# Side-chain swaps in an antibody against a DUF6416 protein

The target is a DUF6416 domain-containing protein from Streptomyces yangpuensis, possibly just one domain of it. Its site combines a largely hydrophobic helix face with neighbouring loops and helices bearing histidine, glutamate and arginine.

Target sequence: MRYLNETDPEWDRHDGGAGHDEAPWGTADGDLAHEYLAALRAQGTDNARRVFDHLVEHPGAQVTSAELDERVLGAPAGEVNPHRVSGVVSAMCKPLEGAGRRYPFTWWEQEVGVGARYGVRPSVAAVFLAARIRLDRGAGPS

Starting antibody Fv: VH: QVQLQQSGAELVKPGASVKISCKASGYTYDDEQFNWVKQRPGKGLEWIGQIILDSGFTNYNGKFKGKATLTADKSSSTAYMQFSSLTSEDSAVYFCARDIIGSPLAFDYWGQGTTLTVSS VL: DIQMTQTTSSLSASLGDRVSISCRASQDILVFLNWYQQKPDGTVKLLIHYAEDLASGVPSRFSGSGFGTDYSLTITNLEQEDIATYFCQQGLLPPVTFGAGTKLEIK

Modelled complex:
Amino acid sequence: MRYLNETDPEWDRHDGGAGHDEAPWGTADGDLAHEYLAALRAQGTDNARRVFDHLVEHPGAQVTSAELDERVLGAPAGEVNPHRVSGVVSAMCKPLEGAGRRYPFTWWEQEVGVGARYGVRPSVAAVFLAARIRLDRGAGPS
Amino acid sequence: QVQLQQSGAELVKPGASVKISCKASGYTYDDEQFNWVKQRPGKGLEWIGQIILDSGFTNYNGKFKGKATLTADKSSSTAYMQFSSLTSEDSAVYFCARDIIGSPLAFDYWGQGTTLTVSS
Amino acid sequence: DIQMTQTTSSLSASLGDRVSISCRASQDILVFLNWYQQKPDGTVKLLIHYAEDLASGVPSRFSGSGFGTDYSLTITNLEQEDIATYFCQQGLLPPVTFGAGTKLEIK
Repeated sequence: MRYLNETDPEWDRHDGGAGHDEAPWGTADGDLAHEYLAALRAQGTDNARRVFDHLVEHPGAQVTSAELDERVLGAPAGEVNPHRVSGVVSAMCKPLEGAGRRYPFTWWEQEVGVGARYGVRPSVAAVFLAARIRLDRGAGPS
Repeated sequence: QVQLQQSGAELVKPGASVKISCKASGYTYDDEQFNWVKQRPGKGLEWIGQIILDSGFTNYNGKFKGKATLTADKSSSTAYMQFSSLTSEDSAVYFCARDIIGSPLAFDYWGQGTTLTVSS
Repeated sequence: DIQMTQTTSSLSASLGDRVSISCRASQDILVFLNWYQQKPDGTVKLLIHYAEDLASGVPSRFSGSGFGTDYSLTITNLEQEDIATYFCQQGLLPPVTFGAGTKLEIK
């Protein structure tokens, strides 16, 4: 797994979110982040939530589609299919349609056999981790 | 049980180098993050930096960049911190600490500390 | 760098008392505030993470609160074993920074 620090220019170079005119995530966006996480939990499967949880728990990591398929979605070694992840990423984007926000993650070019890479800038991951804590405390223990 | 066992106390002369170790036991996680913290007598705690066991990725406090070098051996679950060109300002207790999974930069296990004395 | 301020450097209290230790961040750290206990022998232990979540094995007489810039650690029913120095620490962004510590003594 490759890692980028907070100030790495790779966070700003790629087409991994909404266009450059969309608002980035900052510390004032806790309520919207809370709404986003709640929307992921309301989906019919847990796959988008599980992928996003993995990305924010590894802030700065560039995680390949192959790694997500194996580590998060449970694909056996040798049966990893990076294309399975692209559908999950589309579901991960759906709650932000029309919100005027960049996606909370960045993506990087597809590579043969591994697929795209995805990551969350450390400062953005912090916003969502804080919102997740609020959501978990409000929902009570499972 | 999870333990972080650090190497023993060091007494060295100014200008020397020293390498302190921190061995984790009781678990095997690939993405563990080891942190190093300096404590001088009567002073607070200063974070030196971190290393991710799996990738070898390091992040340094700018105050310690060029002074400390962090490395790790994944196969033995051991993190290392090496100092060079030691001065009396480097005399301190040095701790290693591990991040909580899912709570970055919160340190749930601490080593016992390694006392470094730089004396002429 | 995010500065962490503990204005009280030492605190004296009696067994059974309730004490509170304050910590202020120089900027909003959301809930990324951790509390540590350092015993007189030098050993360090996590008490609280995410401002108010107790670490494993920490007695319920310890509690944390706060968000944004202002945080506190509360110890109720103070016991002899609580003699220690207490440090707050922000975990929002590197470099990780600590408060100067509050030393707790029993009268």

Every structure and outcome here is a computer prediction, with nothing measured. Numbering runs sequentially along each chain. Antibody residues are marked VH or VL, and unmarked residues belong to the target.

## VL L30Y/L92V

Problem: Does VL L30Y/L92V make the association less stable?

Solution: Yes, the modelled association becomes less stable. In CDR-L1, VL Tyr30 keeps leucine's contacts with Thr27 and Ala130 and adds Ala126, which VL position 92 only grazes before and after. Contacts shift elsewhere, including a lost hydrogen bond from VH Asp31 to His58. The starting design remains the current lead.

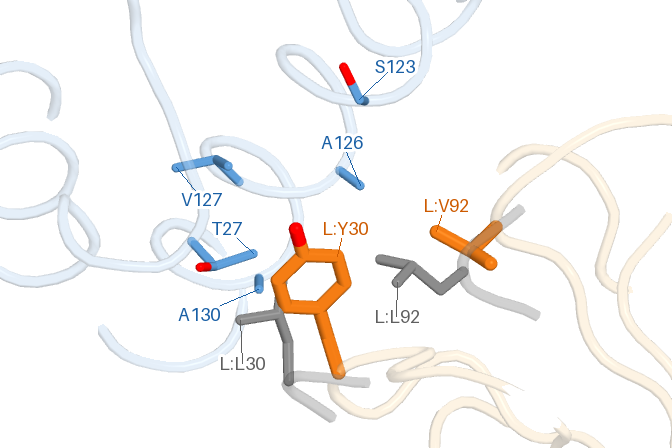
VL L30Y/L92V near Thr27, Ala126 and Ala130, with old side chains gray, new ones orange and target residues blue. Here and below, any dashes link polar atoms that lie close in one sampled model; the text counts only contacts that most of the models share.

## VL D53S/L93I

Problem: Is VL D53S/L93I a gain or a loss for binding?

Solution: A predicted loss. In CDR-L2, VL Ser53 reduces a salt bridge with Arg137 to a hydrogen bond. In CDR-L3, VL Ile93 loses leucine's packing against Pro122 and Ser123, perhaps because it branches closer to the backbone.

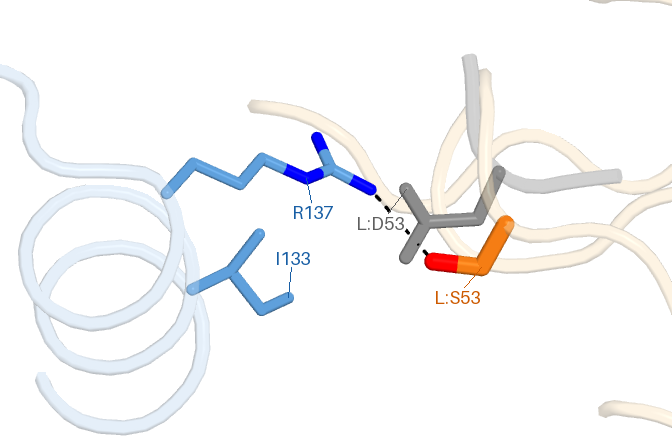
VL D53S beside Ile133 and Arg137.

## VL Y50E/L92F

Problem: Assume VL Y50E/L92F is introduced. Is binding predicted to drop?

Solution: No, it's predicted to rise. VL Phe92 rests against Thr27 and Ala126, plausibly filling space that leucine leaves open. VL Glu50 retains tyrosine's Ile133 contact and backbone hydrogen bond to Arg137, while VH Asp54 gains a salt bridge to Arg71. This becomes the current lead.

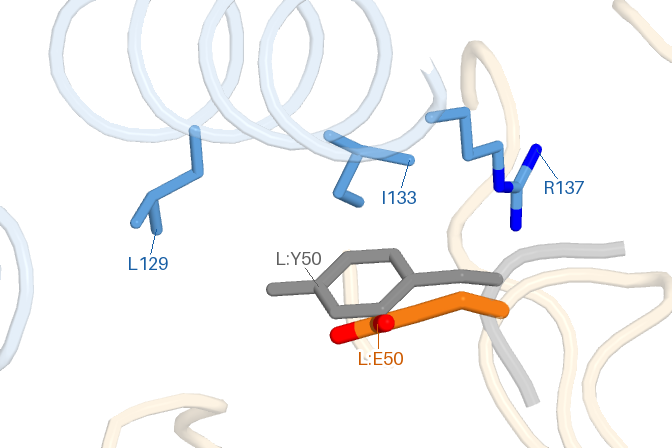
VL Y50E with Leu129, Ile133 and Arg137.

## VH D54Q/G102N

Problem: Does VH D54Q/G102N destabilize the complex?

Solution: No, predicted stability is about the same. In CDR-H2, VH Gln54 trades the Arg71 salt bridge for packing, but VH Asp31 picks up that bridge, possibly compensating. In CDR-H3, VH Asn102 keeps its backbone hydrogen bond to Arg132 and adds contact with Glu57. Neither swap is kept.

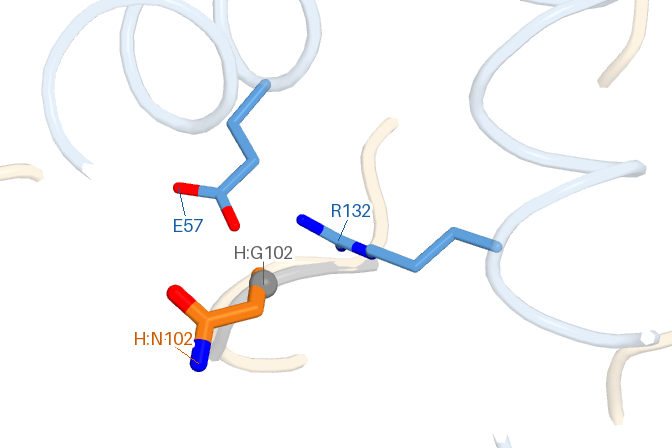
VH G102N near Glu57 and Arg132.

## VL E50Y/G91N

Problem: Would you call VL E50Y/G91N a gain or a loss?

Solution: Seemingly neither; the prediction is a wash. VL Tyr50 makes the same contacts as glutamate, and VL position 91 has no lasting target contact either way. The current lead stands, and its earlier gain now looks more likely to stem from VL Phe92.

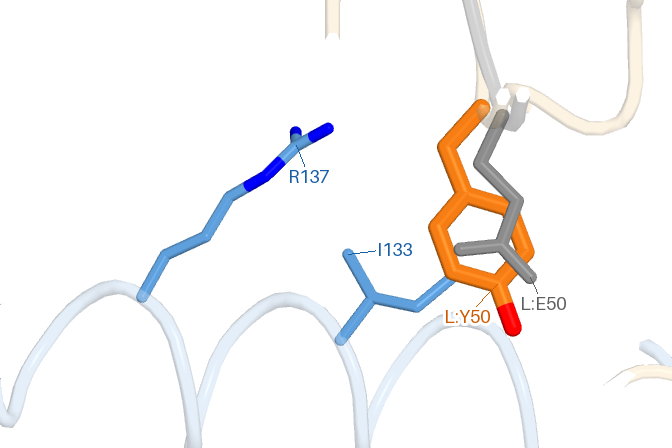
VL E50Y beside Ile133 and Arg137.

## VL L30R/F92N

Problem: Suppose VL L30R/F92N is made. Is binding expected to fall?

Solution: Yes, it's expected to fall sharply. VL Leu30 and VL Phe92 cover Thr27, Ala126 and Ala130, small residues that probably suit hydrophobic partners better than charged or polar ones. The variant cannot be placed reliably, so its contacts are unknown.

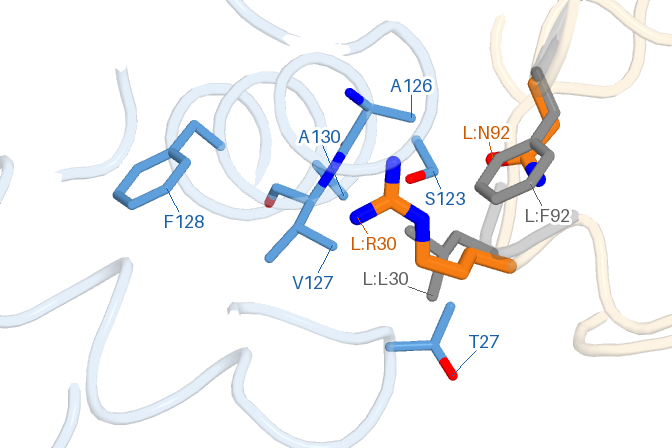
VL L30R/F92N laid onto the earlier pose, near Thr27, Ala126 and Ala130.

## VH S55D/VL F92V

Problem: Does VH S55D/VL F92V make the association less stable?

Solution: Yes, computed stability declines. VH Ser55 only brushes Arg71, whereas aspartate brings a negative charge near Glu67. VL Val92 gives up the ring's packing and merely skims Pro122 and Ala126. Repulsion and lost packing could both contribute.

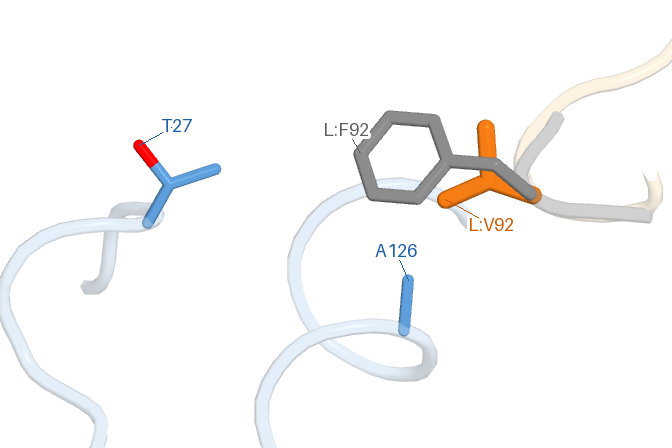
VL F92V beside Thr27 and Ala126.

## VL D28Y/F32V

Problem: Does binding gain or lose with VL D28Y/F32V?

Solution: The prediction is a large loss, with no dependable pose. In the current lead, VL Asp28 hardly reaches Thr27, while VL Phe32 spans Ala126, Leu129, Ala130 and Ile133. Valine may cover this helix poorly, but the added tyrosine could also be responsible.

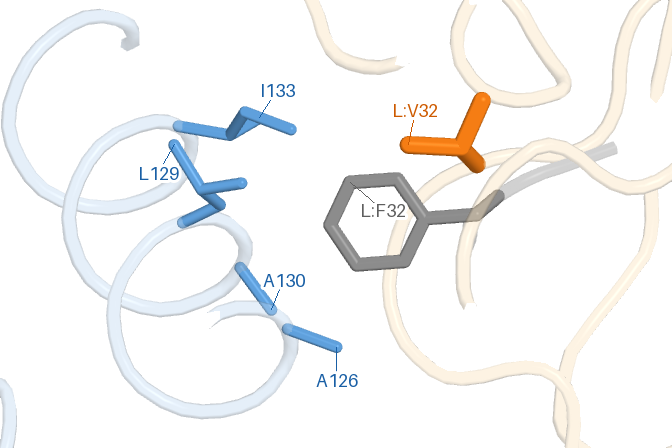
VL F32V laid onto the earlier pose, facing Ala126, Leu129, Ala130 and Ile133.

## VH Q33R/D54Y

Problem: With VH Q33R/D54Y in place, is binding predicted to drop?

Solution: No, it's predicted to rise. In CDR-H1, VH Gln33 scarcely meets the target, but the longer arginine donates a hydrogen bond to the Glu57 backbone and lies against His58. VH Tyr54 replaces its salt bridge with packing against Arg71, which now pairs with VH Asp30. Both swaps join the current lead.

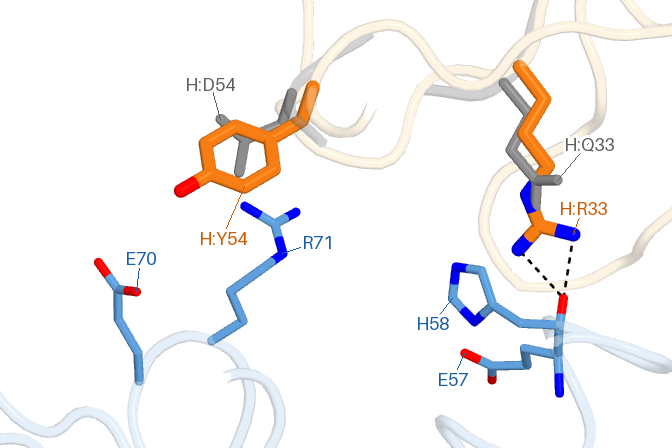
VH Q33R/D54Y with Glu57, His58 and Arg71.

## VH P104D/VL L93K

Problem: Is the complex less stable with VH P104D/VL L93K?

Solution: Yes, it is modelled as far less stable. VH Pro104 nestles against Glu57, Pro59 and Leu129, and VL Leu93 against Glu6, Pro122 and Ser123. Neither charged replacement holds a steady contact, suggesting these spots prefer nonpolar packing. The pose shifts, and VH Arg33 loses its bond to Glu57.

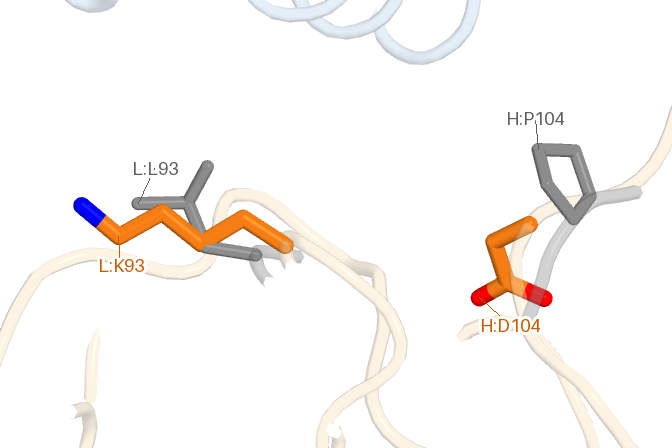
VH P104D/VL L93K, with the old binder laid onto the new pose and no target residue close enough to draw.

## VH Y54D/VL E50Y

Problem: Is VH Y54D/VL E50Y a gain or a loss?

Solution: A computed loss. VH Asp54 fails to engage Arg71 this time, and the VH Asp30 salt bridge disappears too. VL Tyr50 preserves glutamate's contacts, so the changes around Arg71 are the likelier cause.

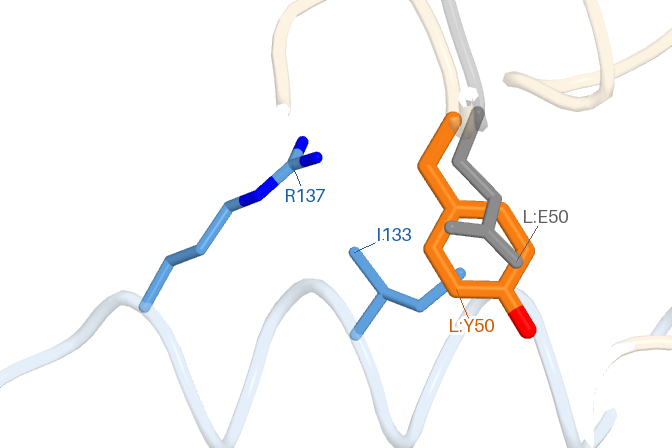
VL E50Y near Ile133 and Arg137.

## VH G102Y/VL F32S

Problem: Assume VH G102Y/VL F32S is introduced. Should predicted binding drop?

Solution: No, it's predicted to stay about level. VH Tyr102 keeps the backbone bond to Arg132, while VL Ser32 loses all of phenylalanine's helix packing. The contacts don't explain why this is tolerated. The current lead is unchanged.

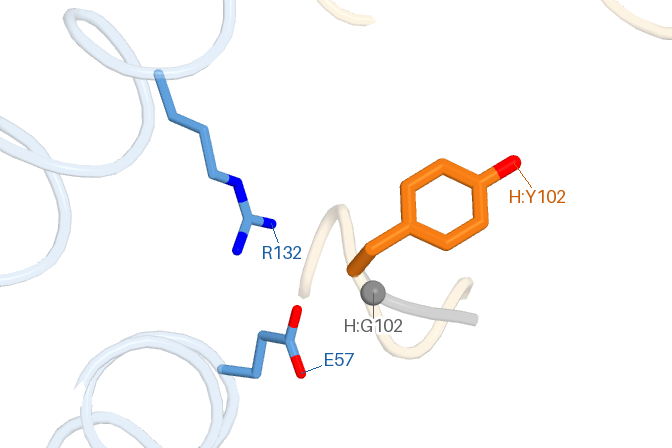
VH G102Y beside Glu57 and Arg132.

## VL F32D/D53K

Problem: Does VL F32D/D53K weaken the association?

Solution: Yes, predicted stability falls steeply, and no reliable pose emerges. VL Asp32 would put charge against the hydrophobic helix face, and VL Lys53 would turn the Arg137 salt bridge into a meeting of like charges. Either might be costly.

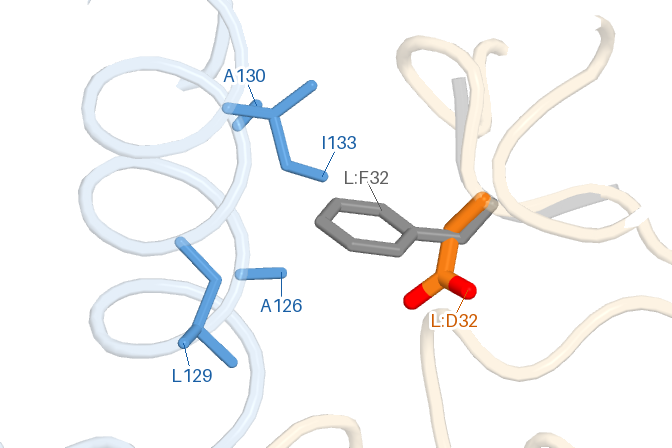
VL F32D laid onto the earlier pose, facing Ala126, Leu129, Ala130 and Ile133.

## VH S55L/VL D53W

Problem: In your view, is VH S55L/VL D53W a gain or a loss?

Solution: A predicted gain. VH Leu55 reaches Met1 and His58, where serine has no steady contact, and VL Trp53 lies against Arg137 in place of the salt bridge. VH Tyr54 also gains a hydrogen bond to His54. The added contacts may outweigh the lost charge pairing, and this becomes the current lead.

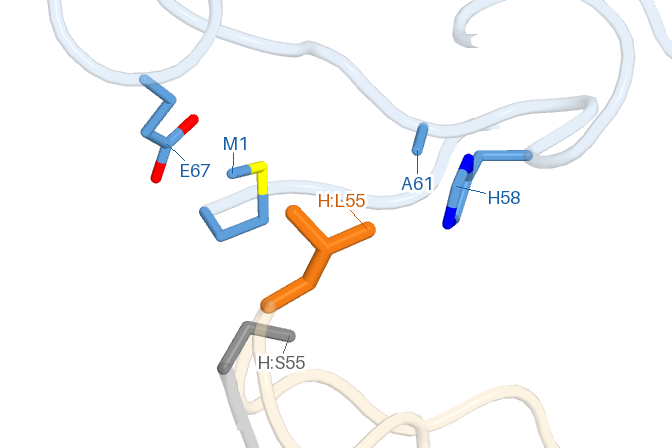
VH S55L among Met1, His58, Ala61 and Glu67.

## VH Y54D/G102T

Problem: Suppose VH Y54D/G102T is made. Is binding expected to drop?

Solution: No, it's expected to stay about level. VH Asp54 gives up tyrosine's packing and His54 hydrogen bond but takes over the Arg71 salt bridge from VH Asp30. VH Leu55 now touches Arg71 too, perhaps compensating, and VH Thr102 retains the backbone bond to Arg132. Neither swap is kept.

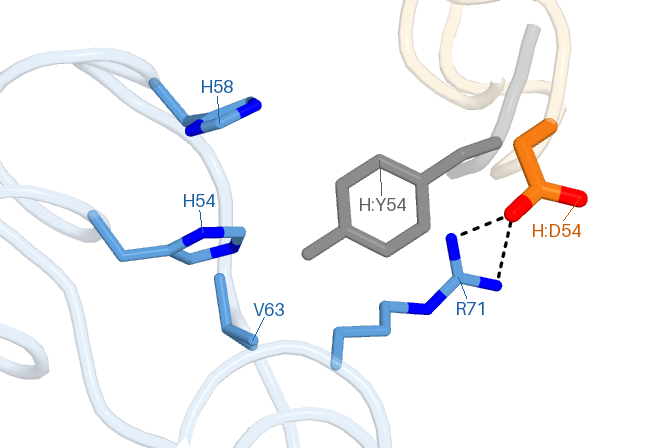
VH Y54D near His54, His58 and Arg71.

## The final design

The best design carries VH Q33R/D54Y/S55L and VL Y50E/D53W/L92F. It is predicted to bind far better than the start, with a confidently modelled interface.

Final sequence: VH: QVQLQQSGAELVKPGASVKISCKASGYTYDDERFNWVKQRPGKGLEWIGQIILYLGFTNYNGKFKGKATLTADKSSSTAYMQFSSLTSEDSAVYFCARDIIGSPLAFDYWGQGTTLTVSS VL: DIQMTQTTSSLSASLGDRVSISCRASQDILVFLNWYQQKPDGTVKLLIHEAEWLASGVPSRFSGSGFGTDYSLTITNLEQEDIATYFCQQGFLPPVTFGAGTKLEIK

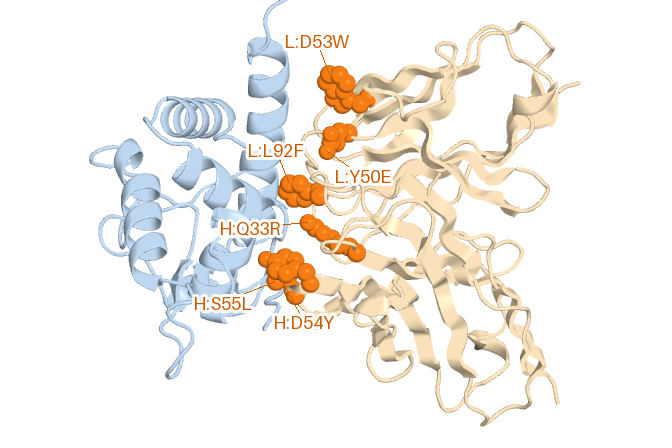
The final complex, with the target pale blue, the binder pale orange and changed side chains as orange spheres.

## What this target wants

Every trial pairs two swaps, so preferences at single positions are inferences.

Around the Pro122–Ile133 helix, the predictions favor hydrophobic cover from VL Leu30, VL Phe92, VL Leu93 and VH Pro104. VL Phe32 packs broadly here too, although serine is tolerated alongside VH Tyr102.

Around His58, they favor a long hydrogen-bond donor, VH Arg33, and a nonpolar neighbour, VH Leu55. Arg71 and Arg137 accept aromatic partners, VH Tyr54 and VL Trp53, though VH Asp54 can serve when it bridges to Arg71. VL position 50 and VH position 102 look permissive, perhaps because their hydrogen bonds use the backbone.

The predictions argue against designs that put charge on the hydrophobic positions, shrink VL Phe92, or set like charges beside Glu67 or Arg137.